A tryptophan sat on a β-strand in the binding site of the target, an N-acetyltransferase from Flavobacterium. The site also held other aromatic side chains, exposed backbone groups, a charged helix face and an acidic loop.

Target sequence: MIAFPNKFVSLETERLLLKEISMQDLDFLFEIRNNEDNNRYIGRKKSSLEQVQQFITDRIEDFKAKRGIVWMIYDKESQQNIGSVCYWNFNSEAISAEIGYELASEFQGKGFMQEALSKVIDFGFNELNLQTIEAFTDEKNTASIKALEKFHFIQNTAFESDEVESLIMFTLTSTQL

Starting minibinder, 74 residues: MELTKEQRKLYFKLIKEFLEFYLEENGIMVDDVDVDEFREEFKEYTGIDIDKENFEKLYKAAKRIYQYTQLGAN

A model of the two together, with the target as the first chain:
């Protein structure tokens, strides 16, 4: 049984603070969702400020409804927003969730995502009681693929999407830890 | 009725684009969309009449990809 928390659980690593999404994240999310490098592989259109406000509102409501958990990633030293990581698409029968993540392009390649993912994956298995964590990413997004492979996610080569042929699926099960 | 691969790709793209418009216009979450009502609006807006069975499959794919664009691994 998935142990979805009633109150938001912030997380902390050596360099990072993972906090609940809120309207204080508006300017950062507006910037990242209008950045060409960040939109390149995920198929996301540029967003208006109003659309980003709605995105934040929806993610806050998702937590209340136990549909999703979104952490905004803050660098402790600079106190800057640098990205996000989330669980969504929970499946109570399979005891699984989908993991999502994103770093602003200037913070990539510095080990930040690996540090955040390590903490969130541990939370998923040990606190949420997930059996399986799923991830979907674009086959051309080599940085995302490398991040998943470092945590021993295995590509599910049986997955195919007729509508988005470049989309590939990875899984990590609790017995693989 | 079976759709061709090219028809599936085209209709998927149109449904996904209309879904984004529909969500914004109605100020609702994708989880709250009434699929039968959405199908009627799609037909009215585009003039394209896709049978219910194919529409529901394409809608499910469009919803899934929309959510991925918002929350996916990137």
């Amino acid at each position: 049984m998935i142990a979805f928390p009633n109150k938001f659980v912030s997380l902390e690593t050596e360099r990072l603070l993972l906090k609940e999404i809120s309207m204080q994240d508006l300017d950062f999310l507006f910037e990242i969702r209008n950045n060409e490098d960040n939109n390149r592989y995920i198929g996301r259109k540029k967003s208006s400020l109003e659309q980003v406000q709605q995105f934040i509102t929806d993610r806050i409501e998702d937590f209340k409804a136990k549909r999703g958990i979104v952490w905004m990633i803050y660098d402790k030293e600079s106190q800057q927003n640098i990205g996000s990581v989330c669980y969504w698409n929970f499946n109570s029968e399979a005891i699984s969730a989908e993991i999502g993540y994103e770093l602003a392009s200037e913070f990539q390649g510095k080990g930040f995502m690996q540090e955040a993912l390590s903490k969130v994956i541990d939370f998923g298995f040990n606190e949420l009681n997930l059996q399986t964590i799923e991830a979907f990413t674009d086959e051309k997004n080599t940085a995302s693929i490398k991040a998943l492979e470092k945590f021993h996610f295995i590509q599910n080569t049986a997955f195919e999407s007729d509508e988005v042929e470049s989309l590939i699926m990875f899984t990590l099960t609790s017995t693989q830890l | 009725m079976e759709l061709t691969k090219e028809q599936r790709k085209l209709y998927f793209k149109l449904i996904k684009e209309f879904l984004e418009f529909y969500l914004e216009e109605n100020g609702i979450m994708v989880d709250d969309v009434d699929v039968d009502e959405f199908r009627e609006e799609f037909k009215e807006y585009t003039g394209i009449d896709i049978d219910k069975e194919n529409f529901e499959k394409l809608y499910k794919a469009a919803k899934r990809i929309y959510q991925y664009t918002q929350l996916g691994a990137n």

Nothing was measured in a lab: the structures were predicted, and each effect was judged from the predicting model's score for the interface.

In the starting complex, the binder's third helix laid Tyr68 and Leu71 against hydrophobic target residues, the latter against that tryptophan, Trp88. The binder's tail, Gly72 to Asn74, hydrogen-bonded to the backbone of target Tyr101, while its first helix formed salt bridges to target Asp162 and Glu165. This design served as the first template, the running best from which each new design was made.

The first design changed binder Arg8 to Asn, Met29 to Asp, Ala61 to Asp and Asn74 to Trp. On the target, Arg8 had paired with Asp162, Met29 had touched Asp58 and Glu61, and Ala61 had met Glu163. Asn74 had rested on target Ile42 and hydrogen-bonded to Asn38, Tyr101, Glu102 and Asn141. The design was far inferior by the score. Trp74 lay against target Tyr41 and Glu102 but kept only the backbone bond to Tyr101. Asn8 lost the salt bridge, Asp29 gained one to target Arg59 but sat near Asp58 and Asp62, and Asp61 bonded to target Ser161. Lost polar contacts and charge repulsion were both plausible causes.

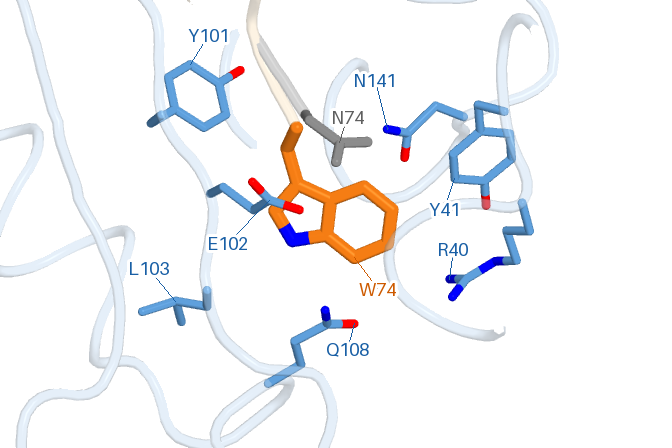
Asn74 to Trp, with the old side chain gray, the new one orange and target residues, including Tyr41, Glu102 and Asn141, blue. These views use one predicted model apiece and draw its polar contacts as dashes; some don't hold up in repeat predictions, and the text doesn't count them.

Next came Met29 to Gln, Leu58 to Gly, Arg64 to Tyr and Tyr68 to Trp. Met29 had lain on target Asp58 and Glu61, and Leu58 had only grazed target Glu163. Arg64 had paired with target Glu98 and touched Phe136, while Tyr68 had contacted target Ile42, Phe136, Thr137, Leu167 and the Asp138 backbone. This design was superior by the score and became the template. Tyr64 and Trp68 both reached target Trp88, and they hydrogen-bonded to Glu98 and the Phe136 backbone, respectively. Gln29 bonded to target Arg67, and Gly58 made no lasting contact. Broader aromatic packing probably helped, although no single mutation could be credited.

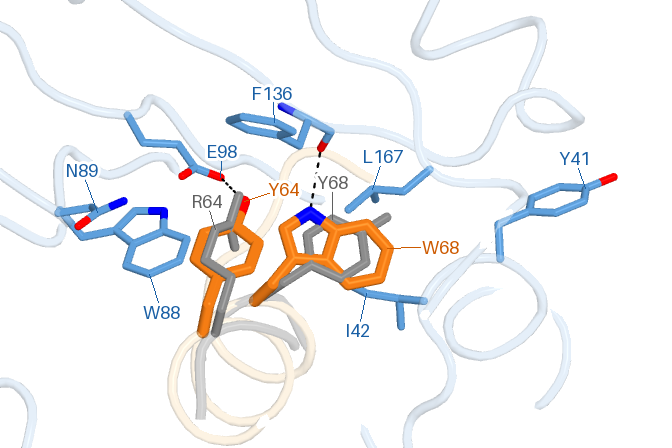
Tyr68 to Trp and Arg64 to Tyr among target Ile42, Trp88, Glu98 and Phe136.

The third design combined Tyr64 to Leu, Ile65 to Tyr, Leu71 to Phe and Asn74 to Gln. On the target, Tyr64 had engaged Trp88, Glu98 and Phe136; Ile65 had touched Val164; Leu71 had nestled among Phe55, Arg59, Cys86 and Trp88; and Asn74 had held its polar network. By the score, the result was far inferior. Leu64 lost target Trp88 and Glu98, Phe71 lost Phe55, and Gln74 lost the bonds to Asn38, Glu102 and Asn141. A new bond from Tyr65 to the target's Gly43 backbone apparently could not compensate. Glutamine's extra methylene may have carried the amide past its partners.

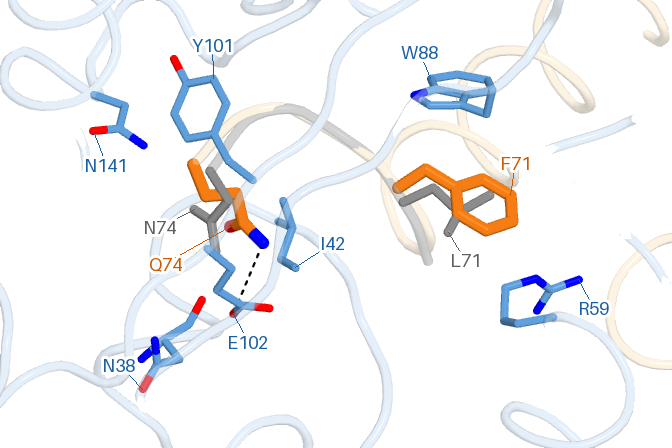
Leu71 to Phe and Asn74 to Gln, with target Arg59, Trp88, Glu102 and Asn141.

Phe12 to Leu, Ala61 to Leu, Tyr64 to Lys and Leu71 to Met followed. Phe12 and Ala61 had both touched target Glu163, while Tyr64 and Leu71 had shared target Trp88. The combination was inferior by the score. Both new leucines kept Glu163, and Leu61 added target Val164. Lys64 formed a salt bridge to target Glu98 but left Trp88, and Met71 gave up target Phe55 and Cys86. Thinner packing around the tryptophan was a likely cost.

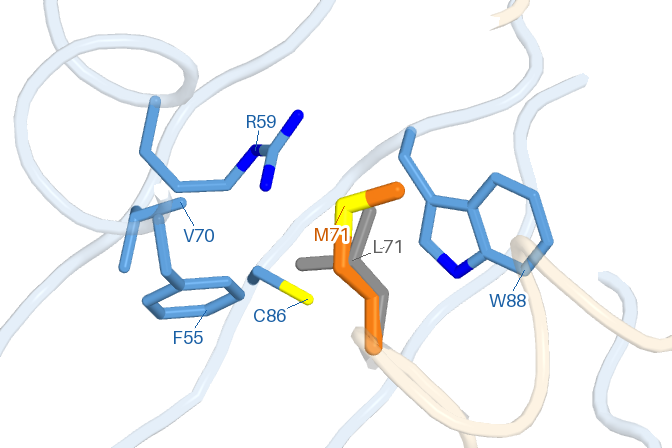
Leu71 to Met beside target Phe55, Arg59, Cys86 and Trp88.

Binder Glu24, which had hydrogen-bonded to target Gln51, was mutated to Asp. The design was level with the template by the score and was not kept. The shorter side chain scarcely reached Gln51, suggesting that the bond contributed little.

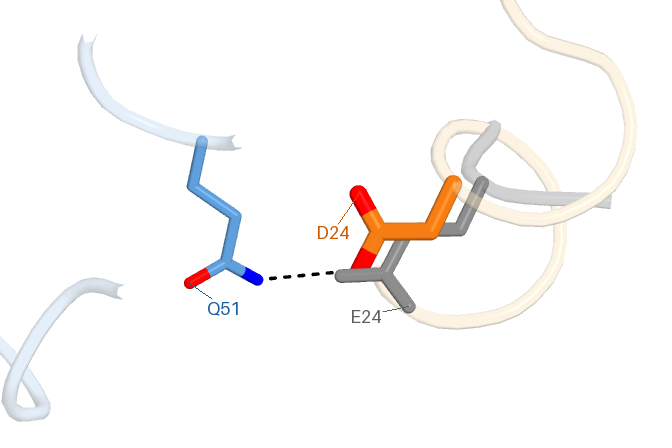
Glu24 to Asp next to target Gln51.

Another design carried Glu20 to Arg, Asp31 to Thr, Tyr64 to Leu and Ala73 to Phe. The two acids had paired with target Lys45 and Arg67, respectively. Tyr64 had spanned target Trp88, Glu98 and Phe136, and Ala73 had sat on target Tyr101, its backbone bonded to Thr137. This set proved far inferior by the score. Arg20 put positive charge near Lys45, Thr31 merely touched Arg67, and Leu64 retained only Phe136. Phe73 met target Gly100 and Tyr101, but the Thr137 bond disappeared, as did those from binder Leu71 and Asn74 to target Trp88 and Asn38. The ring may have displaced the tail.

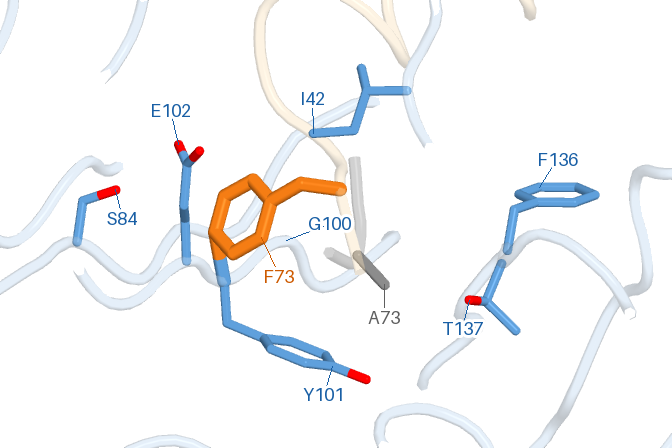
Ala73 to Phe near target Gly100, Tyr101, Phe136 and Thr137.

Glu20 to Ile, on its own, replaced the binder's salt-bridge partner for target Lys45. The score was essentially unchanged, and the template stayed. Ile20 had no consistent contact with the target, so this ion pair appeared dispensable.

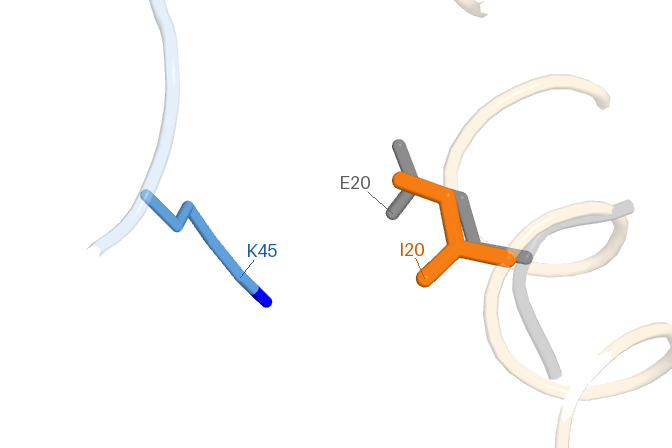
Glu20 to Ile opposite target Lys45.

Gln29 to Ser, Tyr64 to Leu, Ile65 to Tyr and Trp68 to Phe were then made together. On the target, Gln29 had contacted Asp58 and Arg67, Ile65 had touched Val164, and the two aromatics had shared Trp88 and Phe136. The design came out inferior by the score. Ser29 lost the bond to target Arg67, Leu64 lost the one to Glu98, and Phe68 lost both Trp88 and the bond to the Phe136 backbone. Tyr65 still touched Val164. Phenylalanine lacks the indole NH, and the missing hydrogen bonds may together have explained the decline.

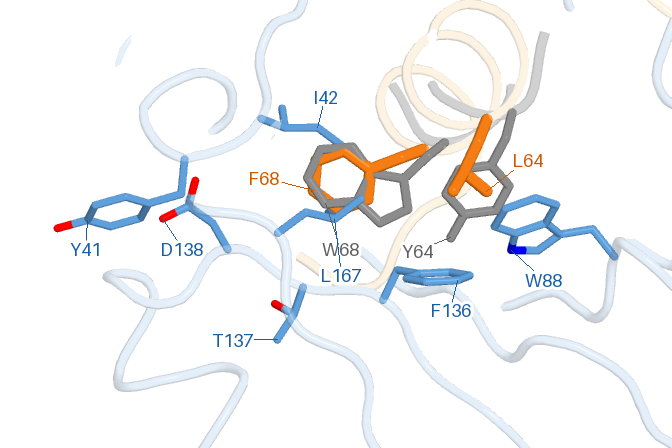
Trp68 to Phe and Tyr64 to Leu, with target Ile42, Trp88, Phe136 and Leu167.

The ninth design introduced Tyr64 to Ala, Ile65 to Leu, Leu71 to Phe and Asn74 to Gln. The outgoing residues' target partners had included Glu98 for Tyr64, Val164 for Ile65, Phe55 and Trp88 for Leu71, and Glu102 and Asn141 for Asn74. It was inferior by the score, and by a wide margin. Leu65 preserved its contact, but Ala64 made no steady one, Phe71 lost Phe55 and its backbone bond to Trp88, and Gln74 again shed most of the polar network. Both designs pairing Phe71 with Gln74 fell heavily, though each had also removed Tyr64.

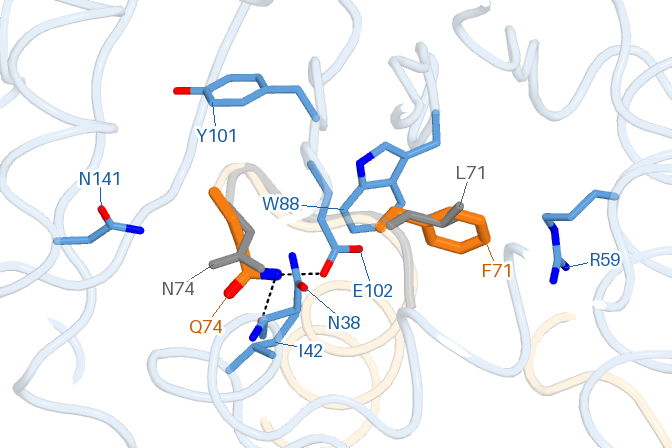
Asn74 to Gln and Leu71 to Phe amid target Asn38, Trp88, Tyr101 and Glu102.

Binder Gly72, whose backbone had bonded to that of target Tyr101, was changed to Arg. By the score, arginine was inferior. It kept that bond and added others to the backbones of target Asn38 and Ile42, but lay against the similarly charged Arg44. Meanwhile binder Leu71 lost target Arg59 and its bond to Trp88, and binder Asn74 left Ile42. Repulsion and crowding seemed to outweigh the new bonds.

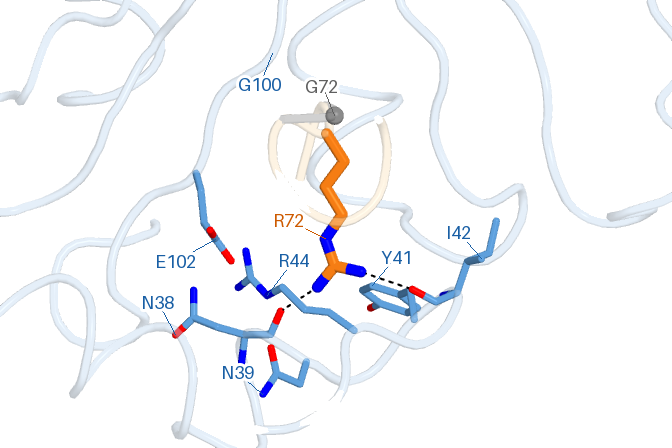
Gly72 to Arg near target Asn38, Ile42 and Arg44.

Asp31 to Trp exchanged a binder residue that had paired with target Arg67 while sitting close to target Asp62. The design was comparable by the score and was not carried forward. Trp31 leaned on Arg67, and the loss of an attraction may have been balanced by relief from a repulsion.

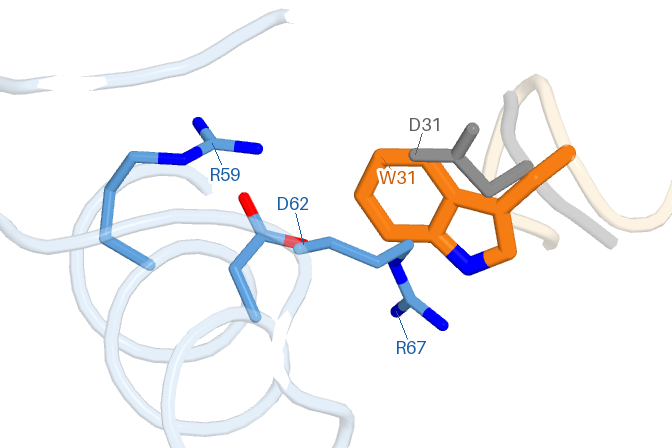
Asp31 to Trp beside target Arg59, Asp62 and Arg67.

The following design had Arg8 to Phe, Lys9 to Ala, Gln29 to Tyr and Ala73 to Glu. On the target, Arg8 and Lys9 had paired with Asp162 and Glu165, Gln29 had met Asp58 and Arg67, and Ala73 had met Tyr101 and Thr137. The outcome was far inferior by the score. The binder could not be placed reliably, so there were no contacts to explain the drop. Removing two salt bridges while putting a charge into the tail was one possible cause.

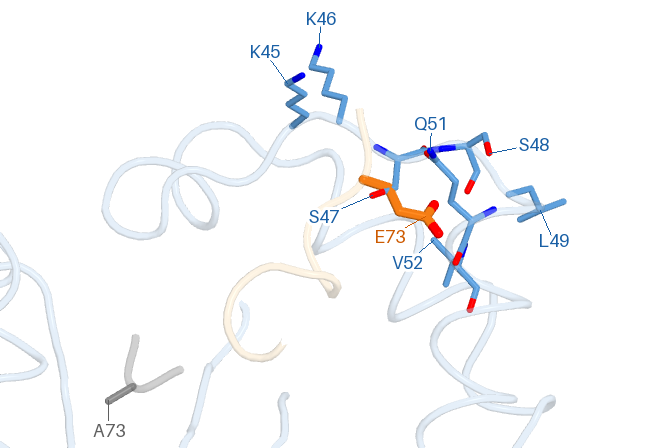
Ala73 to Glu, overlaid on the template's pose, with target Lys45, Ser48 and Gln51.

Ala73 to Arg altered only the small binder residue that had rested on target Tyr101. This mutation was inferior by the score. Arg73 just brushed its target neighbours, and binder Leu71 and Asn74 lost the same contacts as in the Phe73 design. The repeated pattern suggested that a large side chain here unseated the tail.

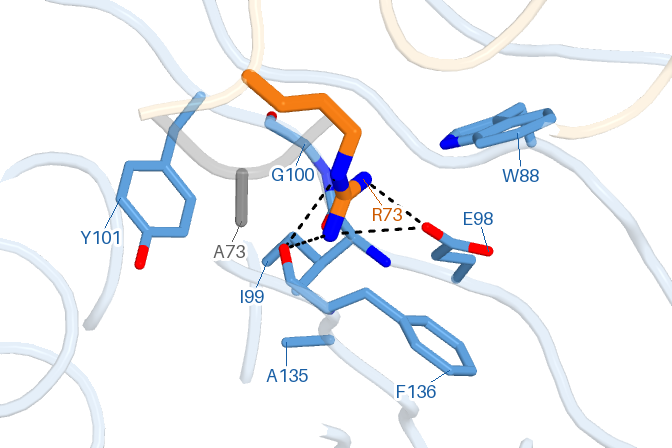
Ala73 to Arg among target Trp88, Gly100, Tyr101 and Phe136.

Leu71 to Trp enlarged the binder side chain lodged among target Phe55, Arg59, Cys86 and Trp88. The design was inferior to the template by the score. The indole reached target Asp62, Gly68 and Val70, but the Phe55 contact and the backbone bond to Trp88 were gone. Fit probably mattered more than size, since Phe and Met here had also missed Phe55.

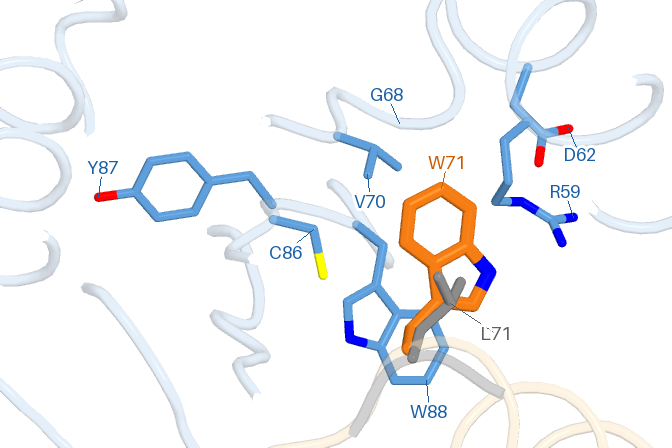
Leu71 to Trp with target Arg59, Asp62, Val70, Cys86 and Trp88.

Binder Gln29, which had touched target Asp58 and bonded to Arg67, was mutated to His. Histidine was superior by the score, and this design became the template. His29 retained both contacts and added packing and a hydrogen bond with target Asp62. An imidazole can donate and accept hydrogen bonds at once, which likely suited a spot between an acid and an arginine.

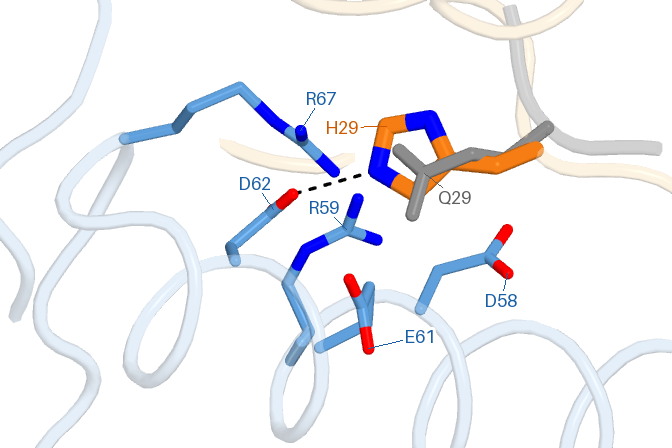
Gln29 to His facing target Asp58, Asp62 and Arg67.

His29 to Tyr then replaced the ring that had linked target Asp62 and Arg67. The design was inferior by the score. Tyr29 bonded to both residues and still touched target Asp58, so the contacts did not account for the difference.

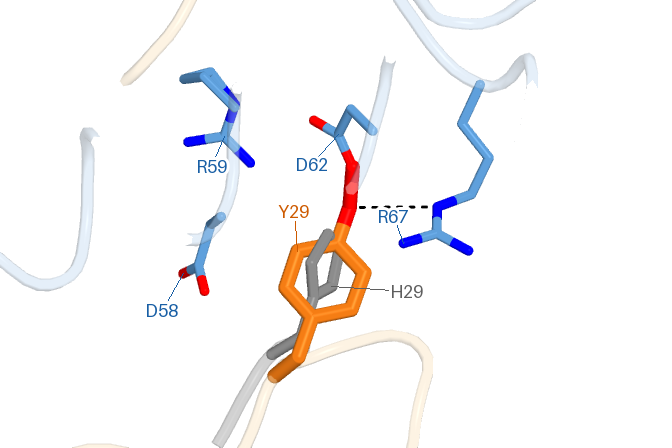
His29 to Tyr alongside target Asp58, Arg59, Asp62 and Arg67.

The best design overall was the His29 template, which carried Met29 to His, Leu58 to Gly, Arg64 to Tyr and Tyr68 to Trp. It was far superior to the start by the score, and its interface was predicted with confidence.

Final sequence: MELTKEQRKLYFKLIKEFLEFYLEENGIHVDDVDVDEFREEFKEYTGIDIDKENFEKGYKAAKYIYQWTQLGAN

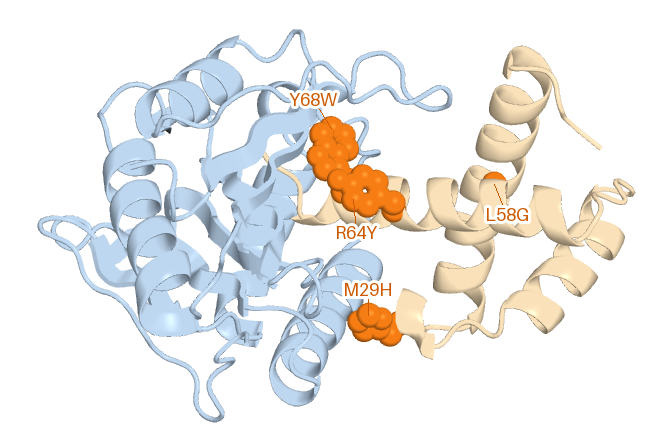
The whole final complex, with the target pale blue, the binder pale orange and side chains that differ from the start as orange spheres.

For this target, the predictions favored a helix that packed around Trp88 and Phe136 with aromatics also able to hydrogen-bond, as binder Tyr64 and Trp68 did, although neither was tested alone. They preferred leucine at binder position 71, where it reached target Phe55. In the binder's tail they favored small residues, Gly72 and Ala73, against target Tyr101. Asn74 supplied bonds to target Asn38, Glu102 and Asn141 that Gln and Trp lost, though only in designs with several mutations. At binder position 29, histidine bridging target Asp62 and Arg67 was superior to both glutamine and tyrosine.

Binder positions 20, 24 and 31 each tolerated a substitution, while the basic residues facing the target's acidic loop seemed worth keeping, on less direct evidence. The changes to avoid, for predicted binding, were bulky side chains in the tail, a large ring at position 71 and loss of the aromatic packing around target Trp88.